Q: The target is the CRISPR-associated endoribonuclease Cas2 from Euryarchaeota.

Target sequence: MPSKFVLIAYDITDNSLRNRLVDVLFYFNLQRVQYSVFLGYISETHLNHMVEQIYDDFEHEDVKILIVEICKGCFKNIRSINYDIPKEERKHLVV

Starting minibinder: SKKADEARAIYEVAKAKNKALGELKKLKDKLSLEELEAKVKAVAKEHMAGFLEAFKGSGLSKDDIKFIVNARANQTMQELQQ

The predicted pose of the binder on its target:
Amino acid sequence: MPSKFVLIAYDITDNSLRNRLVDVLFYFNLQRVQYSVFLGYISETHLNHMVEQIYDDFEHEDVKILIVEICKGCFKNIRSINYDIPKEERKHLVV
Amino acid sequence: SKKADEARAIYEVAKAKNKALGELKKLKDKLSLEELEAKVKAVAKEHMAGFLEAFKGSGLSKDDIKFIVNARANQTMQELQQ
């Protein structure tokens, strides 16, 4: 299945909860482009696992999380100022 | 207590990461991408082994620690590639 391009934005004031989400987003190797904004390519399988984990971890917490899948046609229309938008899926480091 | 042990374990992981990151930032302009990846993996492996030992009796499972270490290695690579 082809990779999806996703954008994740959040508003989390609690440091512990915020760090937990940040670790998940880095684990799935999304790129942090602003303090509270991640984006990047992810396989559909990994996207489903990531979304399930986020839901399980945060559905009962006082947090706001937005997950946006961006289609290939829509990706061509993304405009940025002083951003390097990821062009390809990043290689995972495995320890 | 469990909470104190977890806080100490999280602090030790953060401290080791910050030291390793500082050293890698000093070298990043002198290394190829492949060399940098190898060094980040080596640091992560040392941290994993040492932190599994240091985290004995903490509230964190081995899988939790492995998850965190891998997440932080990915973060380190991104920060070095800025």
């Amino acid at each position: 299945m082809p990779s999806k391009f996703v954008l994740i934005a959040y508003d989390i004031t609690d440091n512990s909860l915020r760090n937990r989400l940040v670790d998940v987003l880095f684990y799935f190797n999304l790129q942090r482009v602003q303090y509270s904004v991640f984006l990047g390519y992810i396989s559909e399988t990994h996207l489903n696992h990531m979304v399930e984990q986020i839901y399980d971890d945060f559905e009962h917490e006082d947090v706001k999380i937005l997950i946006v899948e961006i289609c290939k046609g829509c990706f061509k229309n993304i405009r940025s100022i002083n951003y390097d938008i990821p062009k390809e899926e990043r290689k995972h480091l495995v320890v | 207590s469990k909470k104190a042990d977890e806080a100490r374990a999280i602090y030790e992981v953060a401290k080791a990461k910050n030291k390793a990151l500082g050293e890698l930032k000093k070298l990043k302009d002198k290394l190829s991408l492949e060399e940098l990846e190898a060094k980040v993996k080596a640091v992560a492996k040392e941290h994993m082994a040492g932190f599994l030992e240091a985290f004995k009796g903490s509230g964190l499972s081995k899988d939790d620690i492995k998850f965190i270490v891998n997440a932080r290695a990915n973060q380190t690579m991104q920060e070095l590639q800025q």

A: Every structure and outcome here is a computed prediction, with no binding measured.

Q: The first round puts tryptophan in place of Gln78 on binder helix 3. The glutamine lies against target Phe26, Gln31 and Arg90 and hydrogen-bonds to the backbone of Leu30 and Arg32. Quick sanity check: gain, loss, or wash?

A: A large predicted loss, so the starting design remains the reference, the best so far. The variant has no reliable placement on Cas2. Tryptophan probably cannot reproduce the amide's backbone hydrogen bonds, and its ring may be too bulky.

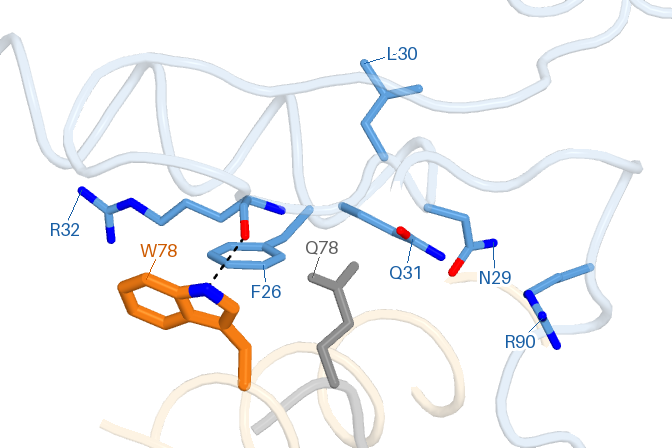
Tryptophan in place of Gln78 near target Phe26, Leu30, Gln31, Arg32 and Arg90, with the old side chain gray, the new one orange and target residues blue. These views use one predicted model apiece and draw its polar contacts as dashes; a bond that most other predictions lack is treated as absent in the text.

Q: Next is methionine in place of Ala71, which sits on helix 3 against target Asp23, Phe26 and Tyr27. How does it stack up against the reference?

A: Far behind in predicted binding, with no dependable pose. Alanine likely lets the helix approach closely, leaving little room for a longer side chain.

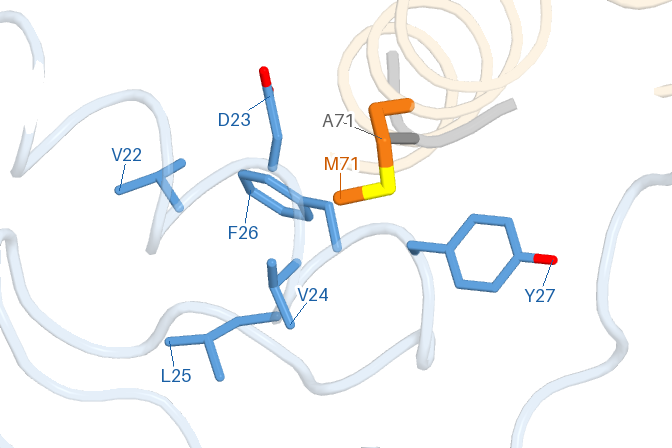
Methionine in place of Ala71, overlaid on the reference pose near target Asp23, Phe26 and Tyr27.

Q: Should I prioritize leucine in place of Ala73, glutamate in place of Asn74 and tyrosine in place of Gln75? On helix 3, Ala73 grazes target Leu93 and Gln75 rests on target Phe26. Asn74 touches target Asn29 and hydrogen-bonds to the backbone of Phe26, Tyr27 and Leu93.

A: No, predicted binding falls sharply and the pose is uncertain. Glutamate cannot donate hydrogen bonds as asparagine does, a plausible cause, though any of these replacements could contribute.

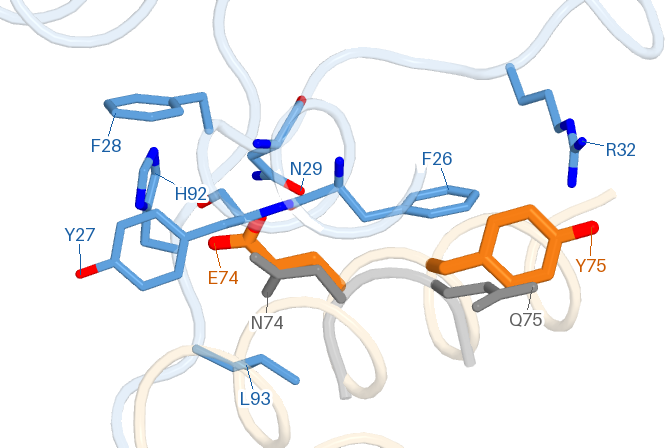
Glutamate in place of Asn74 and tyrosine in place of Gln75, overlaid on the reference pose near target Phe26, Tyr27, Asn29 and Leu93.

Q: Ala44, on binder helix 2, contacts target Val95. Claim: proline in place of Ala44 makes a better predicted binder. Agree or disagree?

A: Disagree; it is modelled as far worse, without a settled position. Proline lacks the backbone hydrogen a helix relies on, so it may distort helix 2.

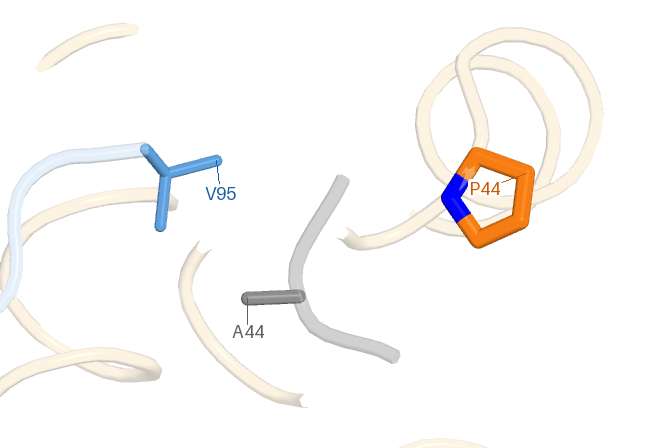
Proline in place of Ala44, overlaid on the reference pose beside target Val95.

Q: Is binding gained or reduced with leucine in place of Phe67, glutamine in place of Met77 and alanine in place of Gln78? On helix 3, Phe67 meets target Asp23, Val24 and Tyr27, Met77 meets target Leu93, and Gln78 bonds to the target backbone at Leu30 and Arg32.

A: Greatly reduced, in the prediction, and no new contacts can be trusted. Giving up an aromatic ring, a nonpolar side chain and a hydrogen-bonding amide could each hurt; their shares are unknown.

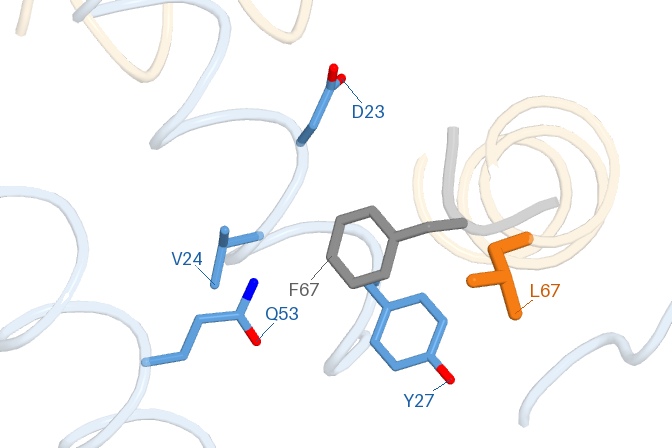
Leucine in place of Phe67, overlaid on the reference pose near target Asp23, Val24, Tyr27 and Gln53.

Q: Suppose the binder has lysine in place of Glu37, leucine in place of Phe67 and glutamate in place of Met77. Glu37, on helix 2, only brushes target Lys91, and the others pack as just described. What happens?

A: Binding is expected to weaken greatly, again with no clear pose. The leucine shared with the previous round is a suspect, but both rounds also put a polar residue where Met77 meets target Leu93.

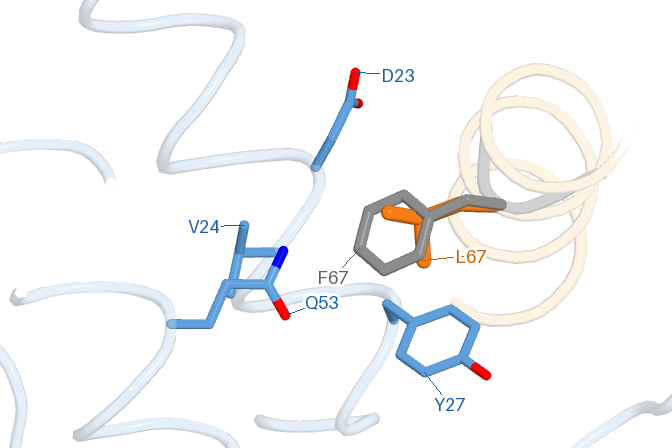
Leucine in place of Phe67, superimposed on the reference pose by target Asp23, Val24, Tyr27 and Gln53.

Q: Now lysine in place of Glu46, a helix 2 residue with no lasting target contact. Gain, loss, or wash?

A: A large predicted gain, and this becomes the reference. Lys46 has no stable contact either. Elsewhere, binder Lys3 gains a salt bridge to target Glu61 but also nears the like-charged target Arg20, and binder Asn70 stops packing against target Val95. The charge reversal may act indirectly; the contacts do not clearly explain so large a gain.

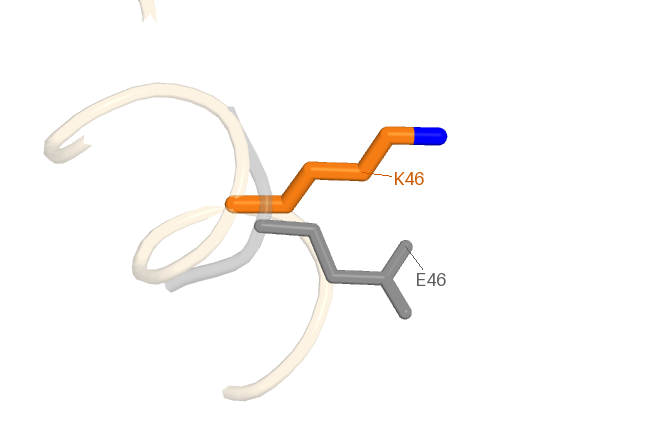
Lysine in place of Glu46, with no target residue near enough to draw.

Q: Take lysine in place of Ile10, aspartate in place of Asn18 and glutamate in place of Ala38. Ile10, on helix 1, leans on target Asn19 and Arg20, while Asn18 on that helix and Ala38 on helix 2 have no regular target partner. How does this compare with the reference?

A: Ahead in predicted binding, so all three join Lys46 in the new reference. Lys10 forms a salt bridge with target Asp23. Binder Lys3 leaves target Arg20 and Glu61, and binder Glu6 loses its salt bridge to that arginine. Added positive charge beside the acidic Asp23 plausibly helps, though Lys10 is not tested alone.

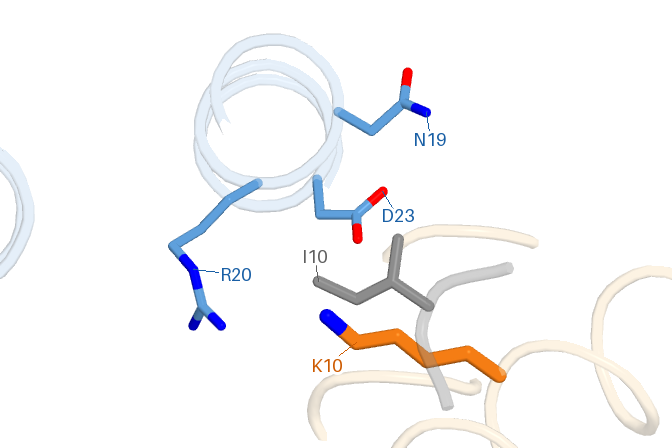
Lysine in place of Ile10, near target Asn19, Arg20 and Asp23.

Q: Arg72, on binder helix 3, also forms a salt bridge with target Asp23. Should I prioritize histidine in place of Arg72?

A: No, computed binding drops steeply. His72 only skims Asp23. Salt bridges appear from binder Glu6 to target Arg20 and from binder Glu37 to target Lys91, but apparently do not compensate. Histidine is shorter and mostly neutral, so it probably lacks the reach and charge that Asp23 calls for.

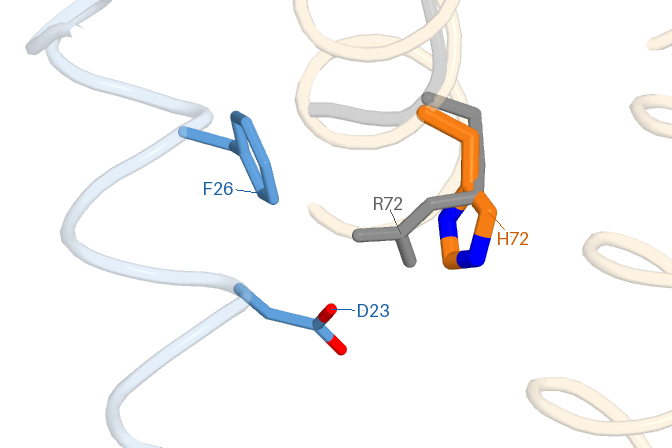
Histidine in place of Arg72, near target Asp23 and Phe26.

Q: Binder Asn74 now hydrogen-bonds to the backbone of target Phe26 and Tyr27 and touches Asn29. Claim: leucine in place of Asn74 improves predicted binding. Agree or disagree?

A: Disagree; it is predicted to bind far worse and cannot be placed with confidence. Leucine is similar in size but has no polar group, which suggests that the hydrogen bonds are what matter. That also fits the earlier variant with glutamate here.

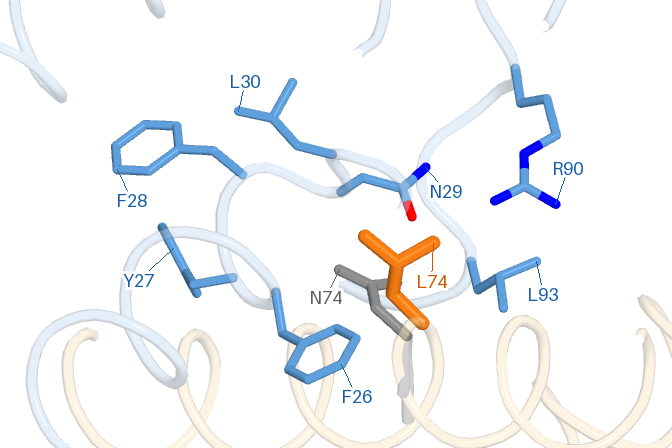
Leucine in place of Asn74, overlaid on the reference pose near target Phe26, Tyr27 and Asn29.

Q: Is binding gained or reduced with alanine in place of Lys45, isoleucine in place of Asn70 and arginine in place of Gln75? Lys45, on helix 2, has no persistent target contact. On helix 3, Asn70 rests on target Tyr27 and Gln75 on target Phe26.

A: Much reduced, as modelled. Ala45 remains without a partner, and Ile70 touches target Tyr27 and Val95. Arg75 keeps the Phe26 contact but sits near target Arg32, another positive charge. Binder Lys10 loses its bridge to target Asp23, and binder Met77 comes off target Leu93. Repulsion and those losses may outweigh the added packing, though no single replacement can be blamed.

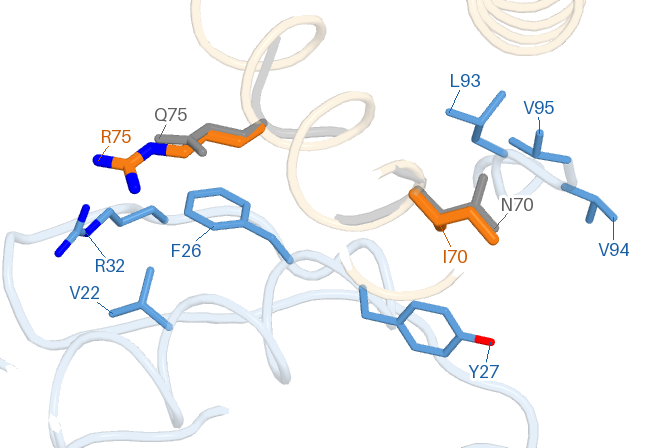
Isoleucine in place of Asn70 and arginine in place of Gln75, near target Phe26, Tyr27, Arg32 and Val95.

Q: Suppose arginine goes in place of Gly50, on helix 2, where the glycine has no consistent contact with Cas2. What happens to binding?

A: Little change is predicted, and the reference keeps glycine. Arg50 finds no steady target partner, which probably explains why its size and charge are tolerated.

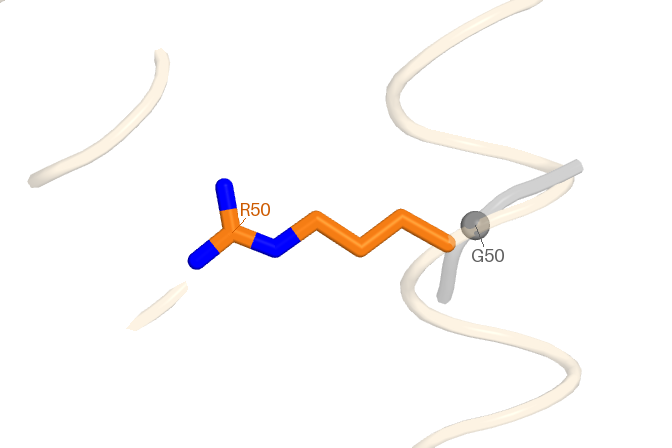
Arginine in place of Gly50, with no target residue near enough to draw.

Q: A quick check on valine in place of Ala44, which in this reference no longer holds a steady target contact: gain, loss, or wash?

A: A large predicted loss, with no trustworthy pose. Target contacts do not explain it. Valine and proline are both bulkier than alanine and less suited to helices, so both may disturb the binder's own structure.

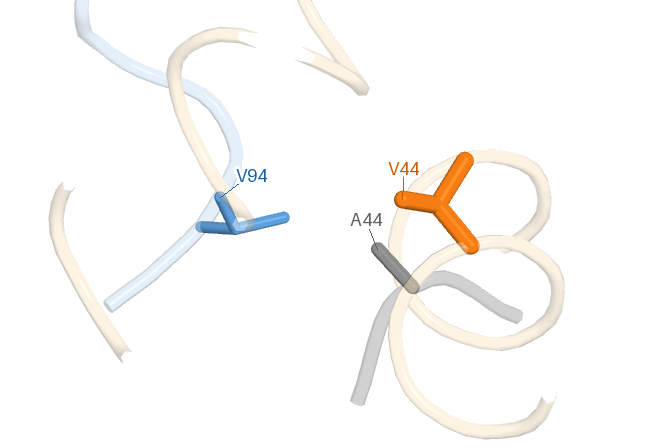
Valine in place of Ala44, overlaid on the reference pose beside target Val94.

Q: Gly57 lies in a binder loop, with no sustained target contact. How does aspartate in place of Gly57 stack up?

A: Roughly level in predicted binding, and it is not carried forward. Asp57 does not engage Cas2 either, and the loop seems able to accommodate it.

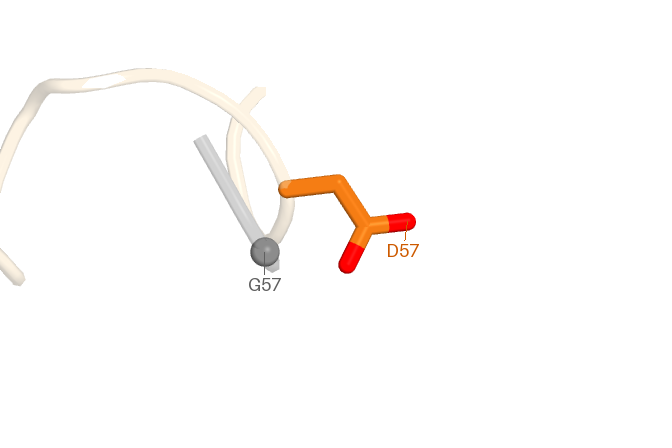
Aspartate in place of Gly57, with no target residue close enough to show.

Q: Gln81, near the end of binder helix 3, makes only glancing contact with target Arg90. Should I prioritize phenylalanine in place of Gln81?

A: There is no particular reason to; expected binding is about the same, and the reference stands. Phe81 settles against nothing on the target, suggesting that this position contributes little.

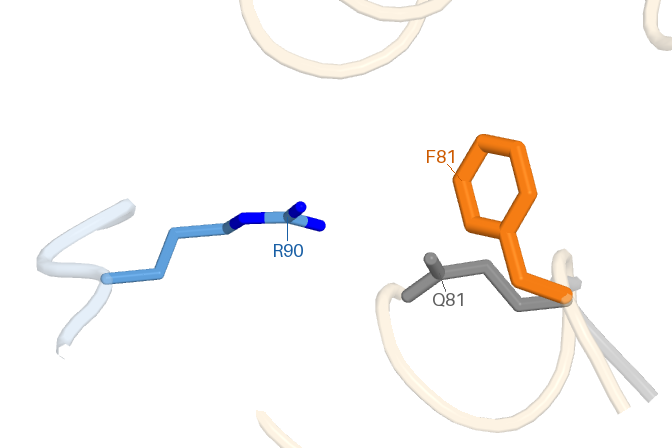
Phenylalanine in place of Gln81, near target Arg90.

Q: Consider leucine in place of Phe67, methionine in place of Ala71 and tyrosine in place of Gln75. Phe67 contacts target Asp23, Val24 and Tyr27, Ala71 contacts target Tyr27, and Gln75 contacts target Phe26. Claim: this variant beats the reference. Agree or disagree?

A: Disagree; predicted binding is far worse, and the pose is unresolved. Methionine at 71 is damaging by itself in the starting design, so crowding may be enough here, though the other replacements could add to it.

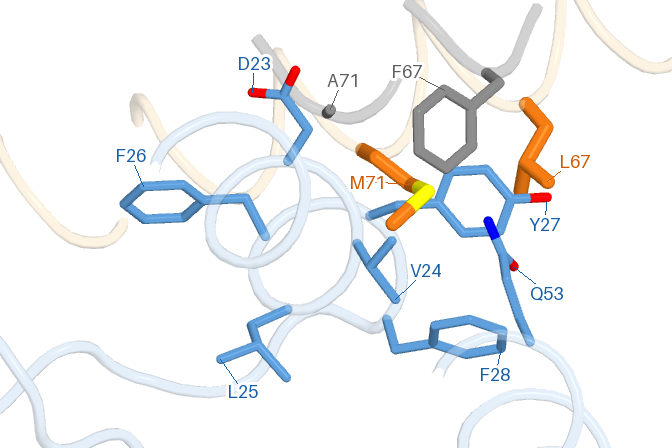
Methionine in place of Ala71 and leucine in place of Phe67, overlaid on the reference pose near target Asp23, Val24, Phe26 and Tyr27.

Q: Which design is best overall?

A: The one with lysine in place of Ile10, aspartate in place of Asn18, glutamate in place of Ala38 and lysine in place of Glu46. It is predicted to bind far better than the start, with a confidently modelled interface.

Final sequence: SKKADEARAKYEVAKAKDKALGELKKLKDKLSLEELEEKVKAVAKKHMAGFLEAFKGSGLSKDDIKFIVNARANQTMQELQQ

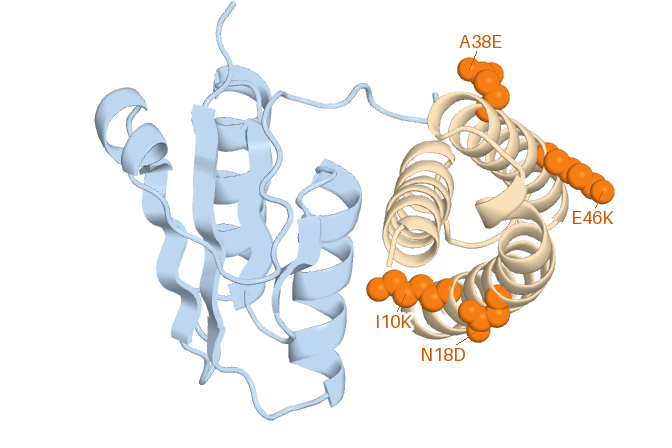
The whole final complex, with Cas2 pale blue, the binder pale orange and side chains that differ from the start as orange spheres.

Q: What does this target want from a binder?

A: The predictions favor an interface carried by helix 3. Binder Asn74 and Gln78 supply amides for the target backbone at Phe26, Tyr27, Leu30 and Arg32, and a small Ala71 fits against target Tyr27. Target Asp23 favors long, positive side chains: binder Arg72 and, less certainly, Lys10.

They also favor keeping the binder's aromatic Phe67 against target Val24 and Tyr27, Asn70 by target Tyr27, neutral Gln75 on target Phe26 and nonpolar Met77 on target Leu93, although that evidence comes from combined replacements. Without steady target contact, binder position 46 still favors lysine over glutamate, while 50, 57 and 81 tolerate the replacements tried.

On the binder, the predictions argue against bulk at 71 or 78, losing the amide at 74, histidine at 72, proline or valine at 44, and possibly positive charge near target Arg32.